User: The target is a DNA-binding helix-turn-helix protein from Leifsonia aquatica.

Target sequence: MARTALTDDERAVGVRLGEALRQRRGIAQLSREGVARDAHISVETLRKAEQGHSPAISFLVLHRICRTLGLSLDALAQTLTEPVEDID

Starting nanobody, numbered sequentially: QVQLQESGGGLVQPGGSLRLSCIASGRIDSNYIVGWFRQVPGKERTFVSGIGARFGIKYYVNSVKGRFTISRDRAKNTVYLQMNSLKPEDTAVYYCAAFESVDTDNYWGQGTQVTVSS

The two are predicted to dock like this:
Amino acid sequence: MARTALTDDERAVGVRLGEALRQRRGIAQLSREGVARDAHISVETLRKAEQGHSPAISFLVLHRICRTLGLSLDALAQTLTEPVEDID
Amino acid sequence: QVQLQESGGGLVQPGGSLRLSCIASGRIDSNYIVGWFRQVPGKERTFVSGIGARFGIKYYVNSVKGRFTISRDRAKNTVYLQMNSLKPEDTAVYYCAAFESVDTDNYWGQGTQVTVSS
């Protein structure tokens, strides 16, 4: 089944989601290998998700990652809705 | 090579405020978080707050949410931690850190003492 193409806005959210996941893993001081193993996904799958190269990460995969990180989905969502300070 | 220098620690009464500063010398990779950990004698360093270099996403441990605010001044290569409503349990050495993961080189300042006592 062909995927529906992501909008530019959805791609930008995906990059921010991936960055937030990677940063939460760094704060928790967990390796990518350890998180992938506990979440029952490949290291490559986690790496792509963290880079924003997973066009539409499934809810179940995201749930597994968040459980491993001790991160609620609400907390992750709040991170994505906060103002971005990407500007000088 | 990045060097980090903290300032702004000190002695305050409960309910008081302090503002910590962390000046970085050198370029911080966009993949890093810059922020603070704190350490009480005999215990391990624990995360307090951080700001992601690329997008400015801010992170706080639950015990400081609503009381501490992290911010940055990119022109001065400086990250600030405004600490309000300080409590005795906030007493610790606060270390500025630039880090990405357990598997990468991480950078640490020398630490600044914060003491909250009557």

Advisor: All structures and outcomes here come from computer prediction and have no experimental confirmation.

User: What do F55K, E100T and S101R do to the nanobody?

Advisor: Phe55 in CDR2 rests against target Val15, Arg16, Glu19 and Val84, Glu100 in CDR3 forms a salt bridge with target Arg22, and Ser101 grazes target Arg25 and Gly26. The mutant is predicted to be severely damaging, with no reliable pose. Losing an acid and adding positive charge near target arginines may be responsible.

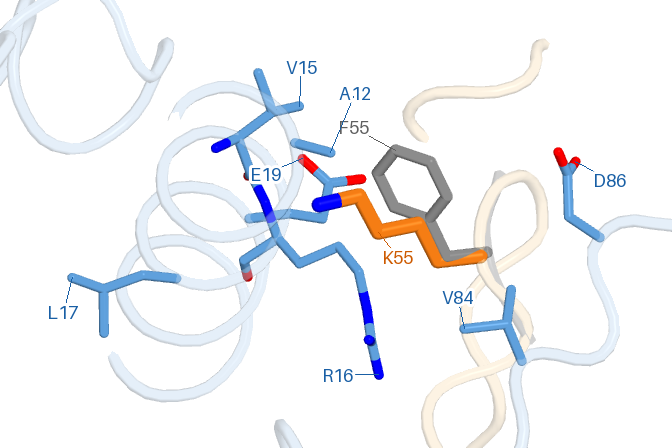
F55K (old side chain gray, new orange) overlaid on the earlier pose, with target residues including Val15, Arg16 and Glu19 in blue. Here and below, any dashes link polar atoms that lie close in one sampled model; a bond that most other predictions lack is treated as absent in the text.

User: What about F55Y, Y59F and F99Y?

Advisor: Besides Phe55, these alter Tyr59, which hydrogen-bonds to target Gln23 and lies against Arg24 and Ile27, and Phe99, which covers target Gly26 and Ile27. Predicted affinity decreases sharply, and no convincing complex forms. Each substitution adds or removes just a hydroxyl, suggesting that the placement of polar groups matters.

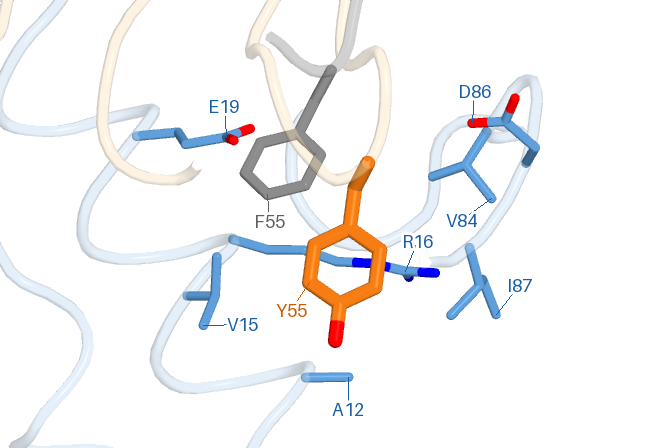
F55Y beside target Val15, Arg16, Glu19 and Val84.

User: And F55L with D103W?

Advisor: Phe55 contacts the target's Val15–Glu19 stretch, while Asp103 only brushes target Ser31. The pair is predicted to be very damaging. With no dependable pose, the cause is unclear.

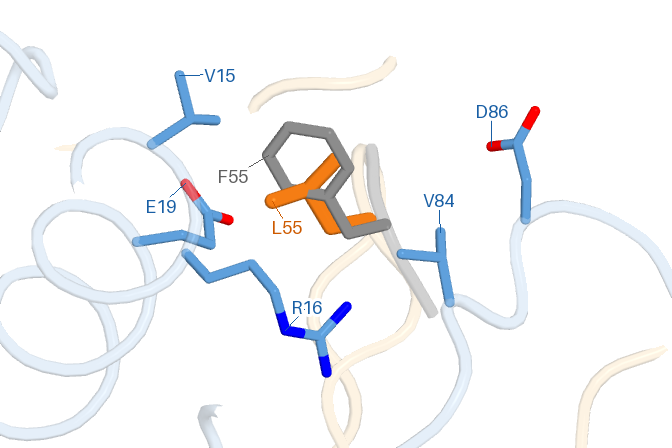
F55L near target Val15, Arg16 and Glu19.

User: How do N31R, V102P and D103W fare?

Advisor: Asn31 in CDR1 makes a backbone hydrogen bond with target Arg22, Val102 leans on target Gln29 and Ser31, and Asp103 skims Ser31. Predicted affinity increases, making this mutant the current lead. Arg31 keeps the hydrogen bond, Pro102 and Trp103 touch the target lightly, and the nanobody's Arg54 loses its salt bridge to target Glu19. These contacts don't explain the gain, though proline may stiffen CDR3.

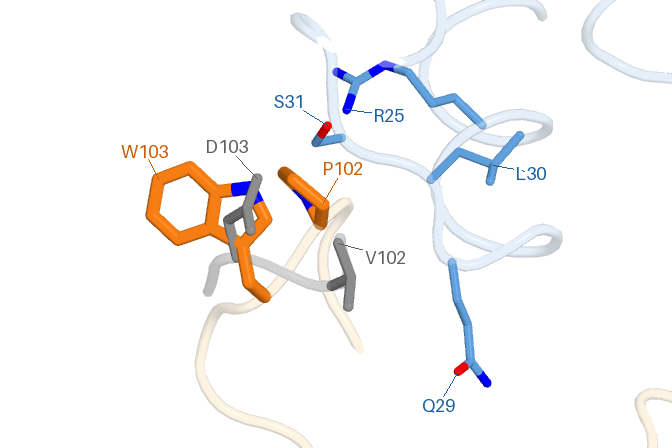
V102P and D103W by target Arg25, Gln29, Leu30 and Ser31.

User: Building on that, what about I57P, Y59R and S101R?

Advisor: Ile57 sits against target Ala20 and Thr79, Tyr59 engages target Gln23, and Ser101 hydrogen-bonds to the backbone of target Gly26. Predicted affinity decreases steeply, leaving no credible pose. Proline could distort CDR2, and both arginines would lie near positive target residues.

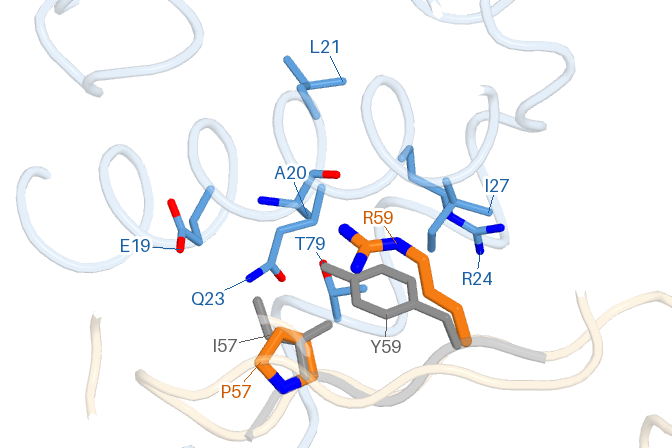
Y59R and I57P overlaid on the earlier pose, near target Ala20, Gln23, Arg24 and Ile27.

User: What happens with I33D, F55V and I57G?

Advisor: Ile33 contacts target Gln23 and Ile27, Phe55 target Val15, Arg16 and Glu19, and Ile57 target Ala20 and Thr79. The set is predicted to be highly damaging. No trustworthy complex emerges, plausibly because nonpolar contact shrinks at all three sites.

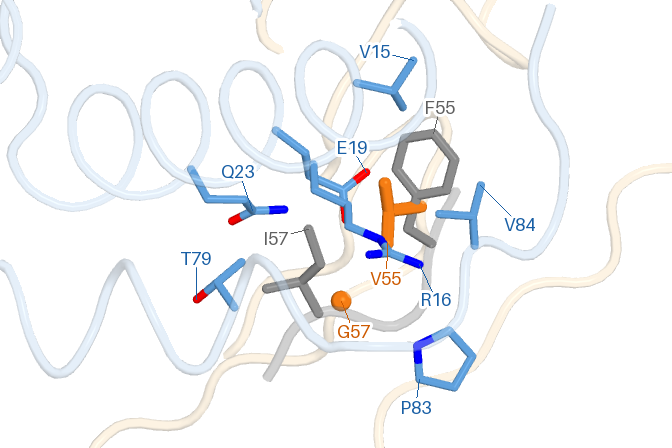
F55V and I57G facing target Val15, Arg16, Glu19 and Thr79.

User: And G52L plus R54K?

Advisor: Gly52 just reaches target Gln23, and Arg54 grazes target Val15 and Glu19. There is a large decrease in predicted affinity, without a reliable pose. Lysine preserves the charge, so I suspect a lack of room for leucine, but neither is tested alone.

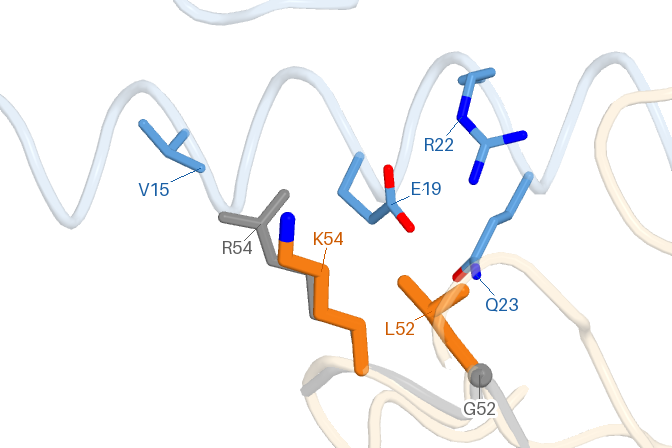
G52L and R54K overlaid on the earlier pose, by target Val15, Glu19, Arg22 and Gln23.

User: What about I57D with P102V?

Advisor: Ile57 rests on target Ala20 and Thr79, and Pro102 brushes target Arg25 and Leu30. This is predicted to be severely damaging, and the pose becomes uncertain. Valine was compatible with the starting complex, so a charge on Ile57's largely nonpolar patch seems the likelier problem.

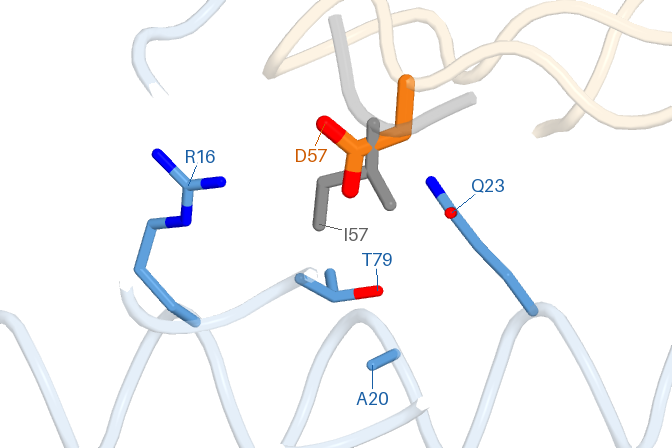
I57D near target Arg16, Ala20, Gln23 and Thr79.

User: How about K58R and D105E?

Advisor: Neither Lys58 nor Asp105 has a consistent target contact in the current lead. The pair is predicted to be advantageous and is carried forward. Arg58 forms a salt bridge with target Glu82, Trp103 settles onto target Leu30 and Ser31, and Glu105 makes no lasting contact. Arginine's reach toward the acidic tail may help, although its contribution isn't isolated.

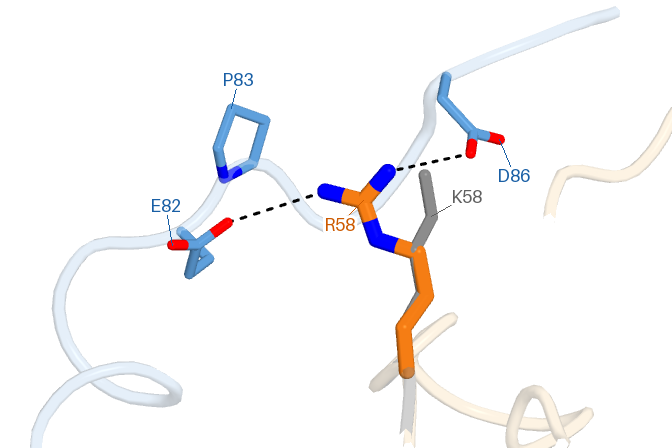
K58R with target Glu82, Pro83 and Asp86.

User: What do R31M, Y32T and Y59F do?

Advisor: Arg31 has the backbone hydrogen bond with target Arg22, Tyr32 skims target Gln23, and Tyr59 hydrogen-bonds to that glutamine. Predicted affinity decreases greatly, with no convincing pose. Phenylalanine cannot make Tyr59's hydrogen bond, which is one possible cause.

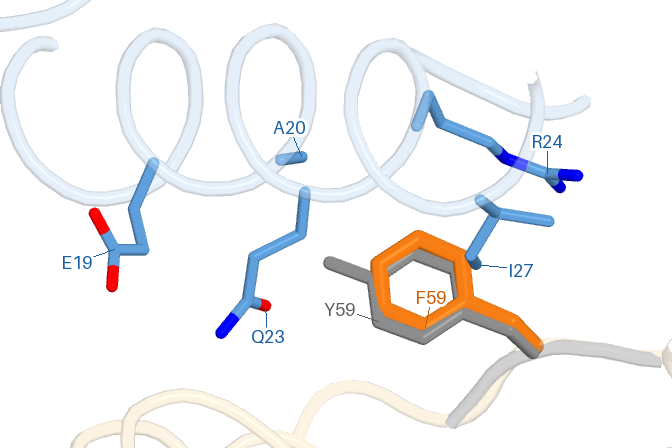
Y59F overlaid on the earlier pose, against target Gln23, Arg24 and Ile27.

User: And S30D, A53V and F55L?

Advisor: Ser30 grazes target Glu19, Ala53 grazes target Gln23, and Phe55 lies on target Val15, Arg16 and Glu19. The mutant is predicted to be tolerated, with no clear gain, so the current lead stays. All three replacements keep those contacts. Arg54 regains its salt bridge to target Glu19, perhaps offsetting the loss of those from the nanobody's Arg72 and Arg74 to target Glu85.

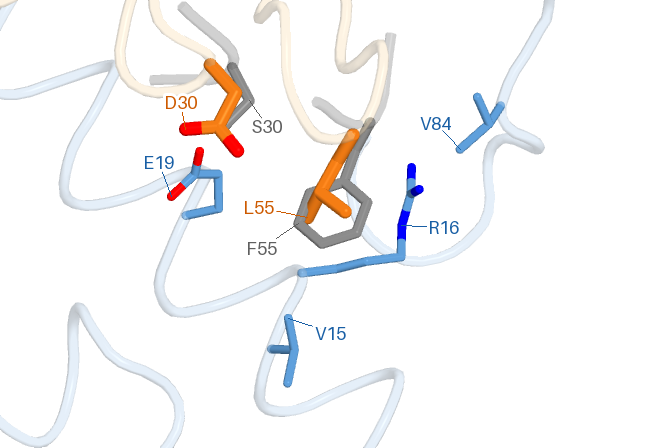
F55L and S30D near target Val15, Arg16 and Glu19.

User: What about D29P with A53V?

Advisor: Asp29 has no regular target contact, and Ala53 only brushes target Gln23. Predicted affinity is essentially unchanged, and the pair isn't kept. Pro29 and Val53 stay peripheral. Arg31 now rests on target Arg22, but repulsion from that residue and target Arg32 may cancel any benefit.

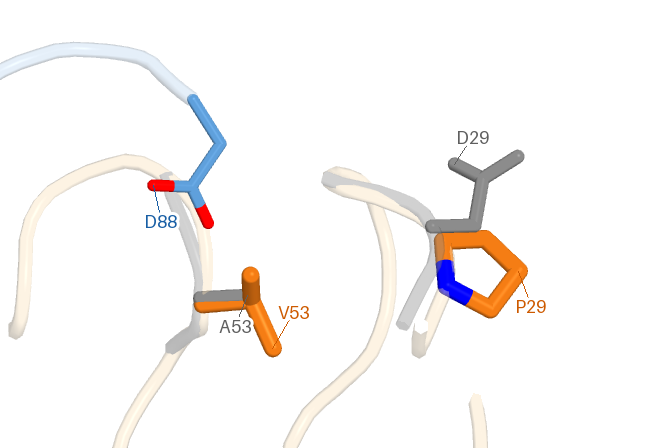
A53V and D29P, with target Asp88.

User: How do I33M, F55S and F99Y turn out?

Advisor: Ile33 and Phe99 both contact target Ile27, while Phe55 covers the target's Val15–Glu19 stretch. They are predicted to be very damaging together, giving no dependable pose. Serine gives up most of the nonpolar surface at 55, and the other two may disturb the fit around Ile27.

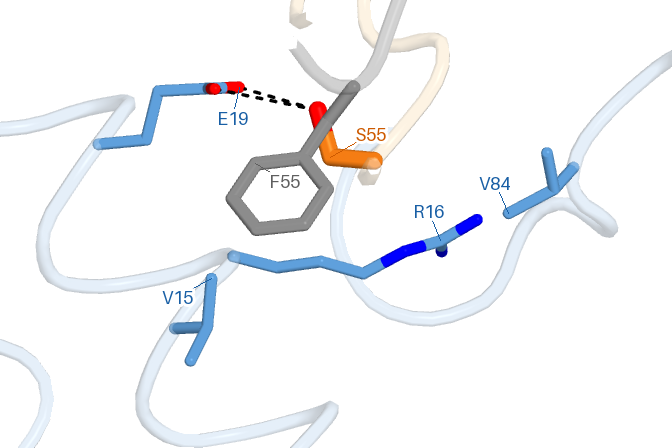
F55S beside target Val15, Arg16 and Glu19.

User: And F99I with W103S?

Advisor: Phe99 sits on target Ile27, and Trp103 spans target Gln29, Leu30 and Ser31. Predicted affinity decreases, so the current lead stands. Ile99 merely skims target Gly26 and Gln29, and Ser103 makes no steady contact. Pro102 moves onto target Leu30 and Ser31, but apparently cannot make up for two aromatic side chains.

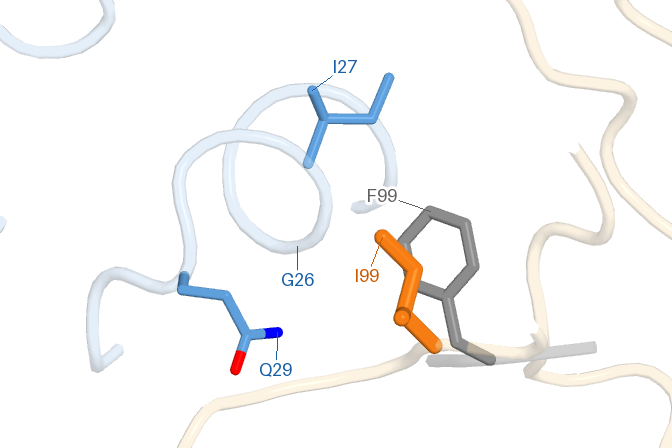
F99I near target Gly26, Ile27 and Gln29.

User: What about G52E, Y59H and P102G?

Advisor: Gly52 lies close to target Gln23, Tyr59 hydrogen-bonds to it, and Pro102 contacts target Gln29. The combination is predicted to be severely damaging, and no credible complex results. Glutamate may crowd the site, histidine may fall short of tyrosine's reach, and glycine could loosen CDR3.

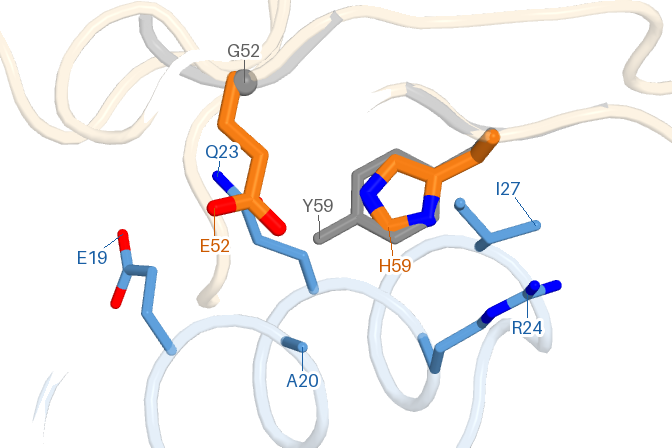
Y59H and G52E overlaid on the earlier pose, around target Gln23, Arg24 and Ile27.

User: And Y32T with F55L?

Advisor: Tyr32 lightly touches target Gln23, and Phe55 meets target Val15, Arg16 and Glu19. Predicted affinity decreases sharply, with no reliable pose. Since F55L was tolerated alongside S30D and A53V, suspicion falls on losing Tyr32, which may support the binding loops.

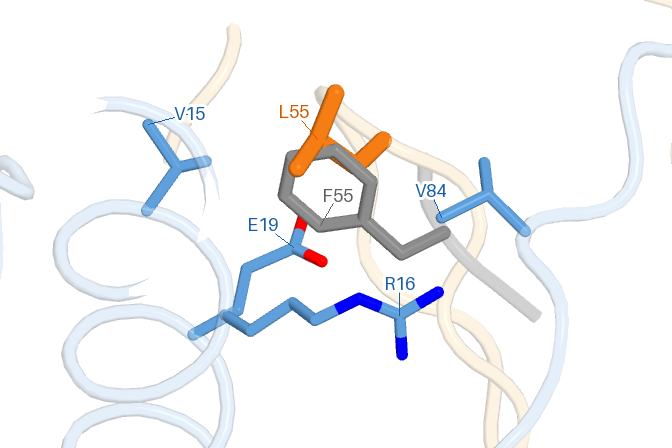
F55L by target Val15, Arg16, Glu19 and Val84.

User: What do D29P, S30D and F55L give?

Advisor: Asp29 lacks a steady contact, Ser30 grazes target Glu19, and Phe55 rests on target Val15, Arg16 and Glu19. The mutant is predicted to be advantageous and becomes the current lead. Pro29 and Asp30 have no consistent contacts, and Leu55 retains only target Glu19. Arg31 leans on target Arg22, while the salt bridges to target Glu85 disappear. The contacts don't account for the gain, which may reflect a better CDR1 shape.

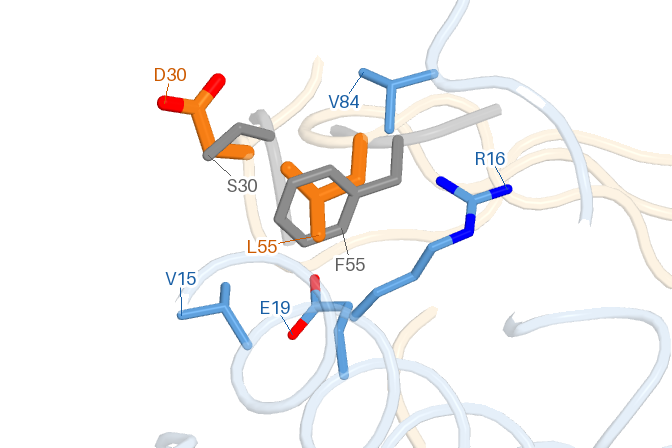
F55L and S30D with target Val15, Arg16, Glu19 and Val84.

User: How about G52H and Y59L?

Advisor: Gly52 borders target Gln23, and Tyr59 contacts target Gln23, Arg24 and Ile27. A large decrease in predicted affinity follows, without a convincing pose. Histidine adds bulk where space may be scarce, and leucine offers neither tyrosine's ring nor its hydroxyl.

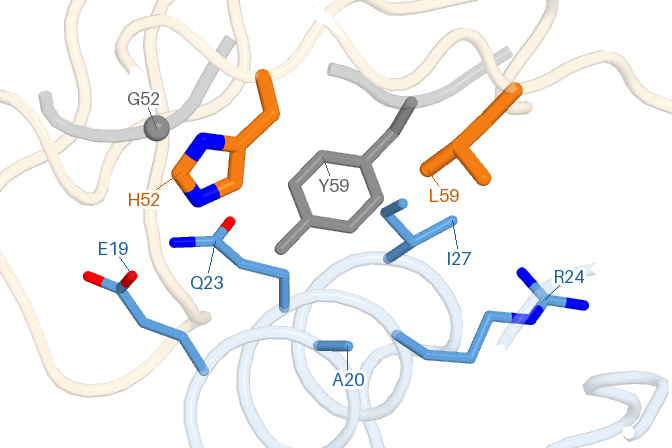
Y59L and G52H near target Gln23, Arg24 and Ile27.

User: Which design is best overall, and what does this target want?

Advisor: The best carries D29P, S30D, N31R, F55L, K58R, V102P, D103W and D105E. Its predicted affinity is far above the start's, though the modelled interface is only moderately certain.

Final sequence: QVQLQESGGGLVQPGGSLRLSCIASGRIPDRYIVGWFRQVPGKERTFVSGIGARLGIRYYVNSVKGRFTISRDRAKNTVYLQMNSLKPEDTAVYYCAAFESPWTENYWGQGTQVTVSS

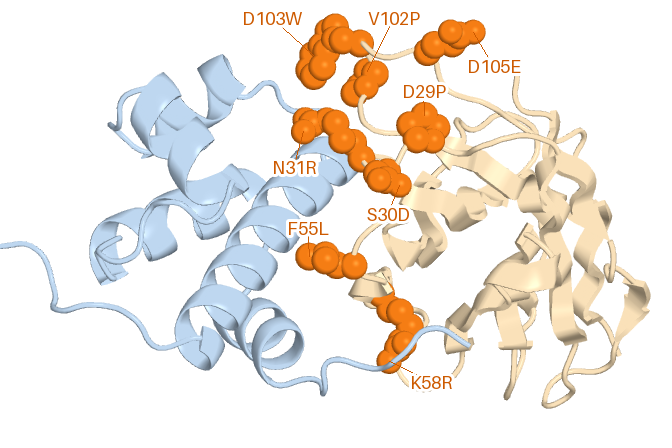
The final complex, with the target pale blue, the nanobody pale orange and side chains that differ from the start as orange spheres.

The predictions favor nonpolar cover for target Ile27 from the nanobody's Ile33, Phe47, Tyr59 and Phe99, with Tyr59 also hydrogen-bonding to target Gln23. Nanobody Ile57 supplies a hydrophobic contact with target Ala20 and Thr79, and position 55 takes phenylalanine or, in some backgrounds, leucine. Complementary charges pair nanobody Arg54 with target Glu19 and nanobody Glu100 with target Arg22, while Pro102 and Trp103 cover the target's Gln29–Ser31 loop. Salt bridges to the target's acidic tail appear dispensable.

The predictions disfavor replacing the nanobody's Tyr59, Tyr32, Ile57 or Phe99, enlarging Gly52, or putting arginine at 101. Every mutant changed several residues, so these preferences are inferred from combinations.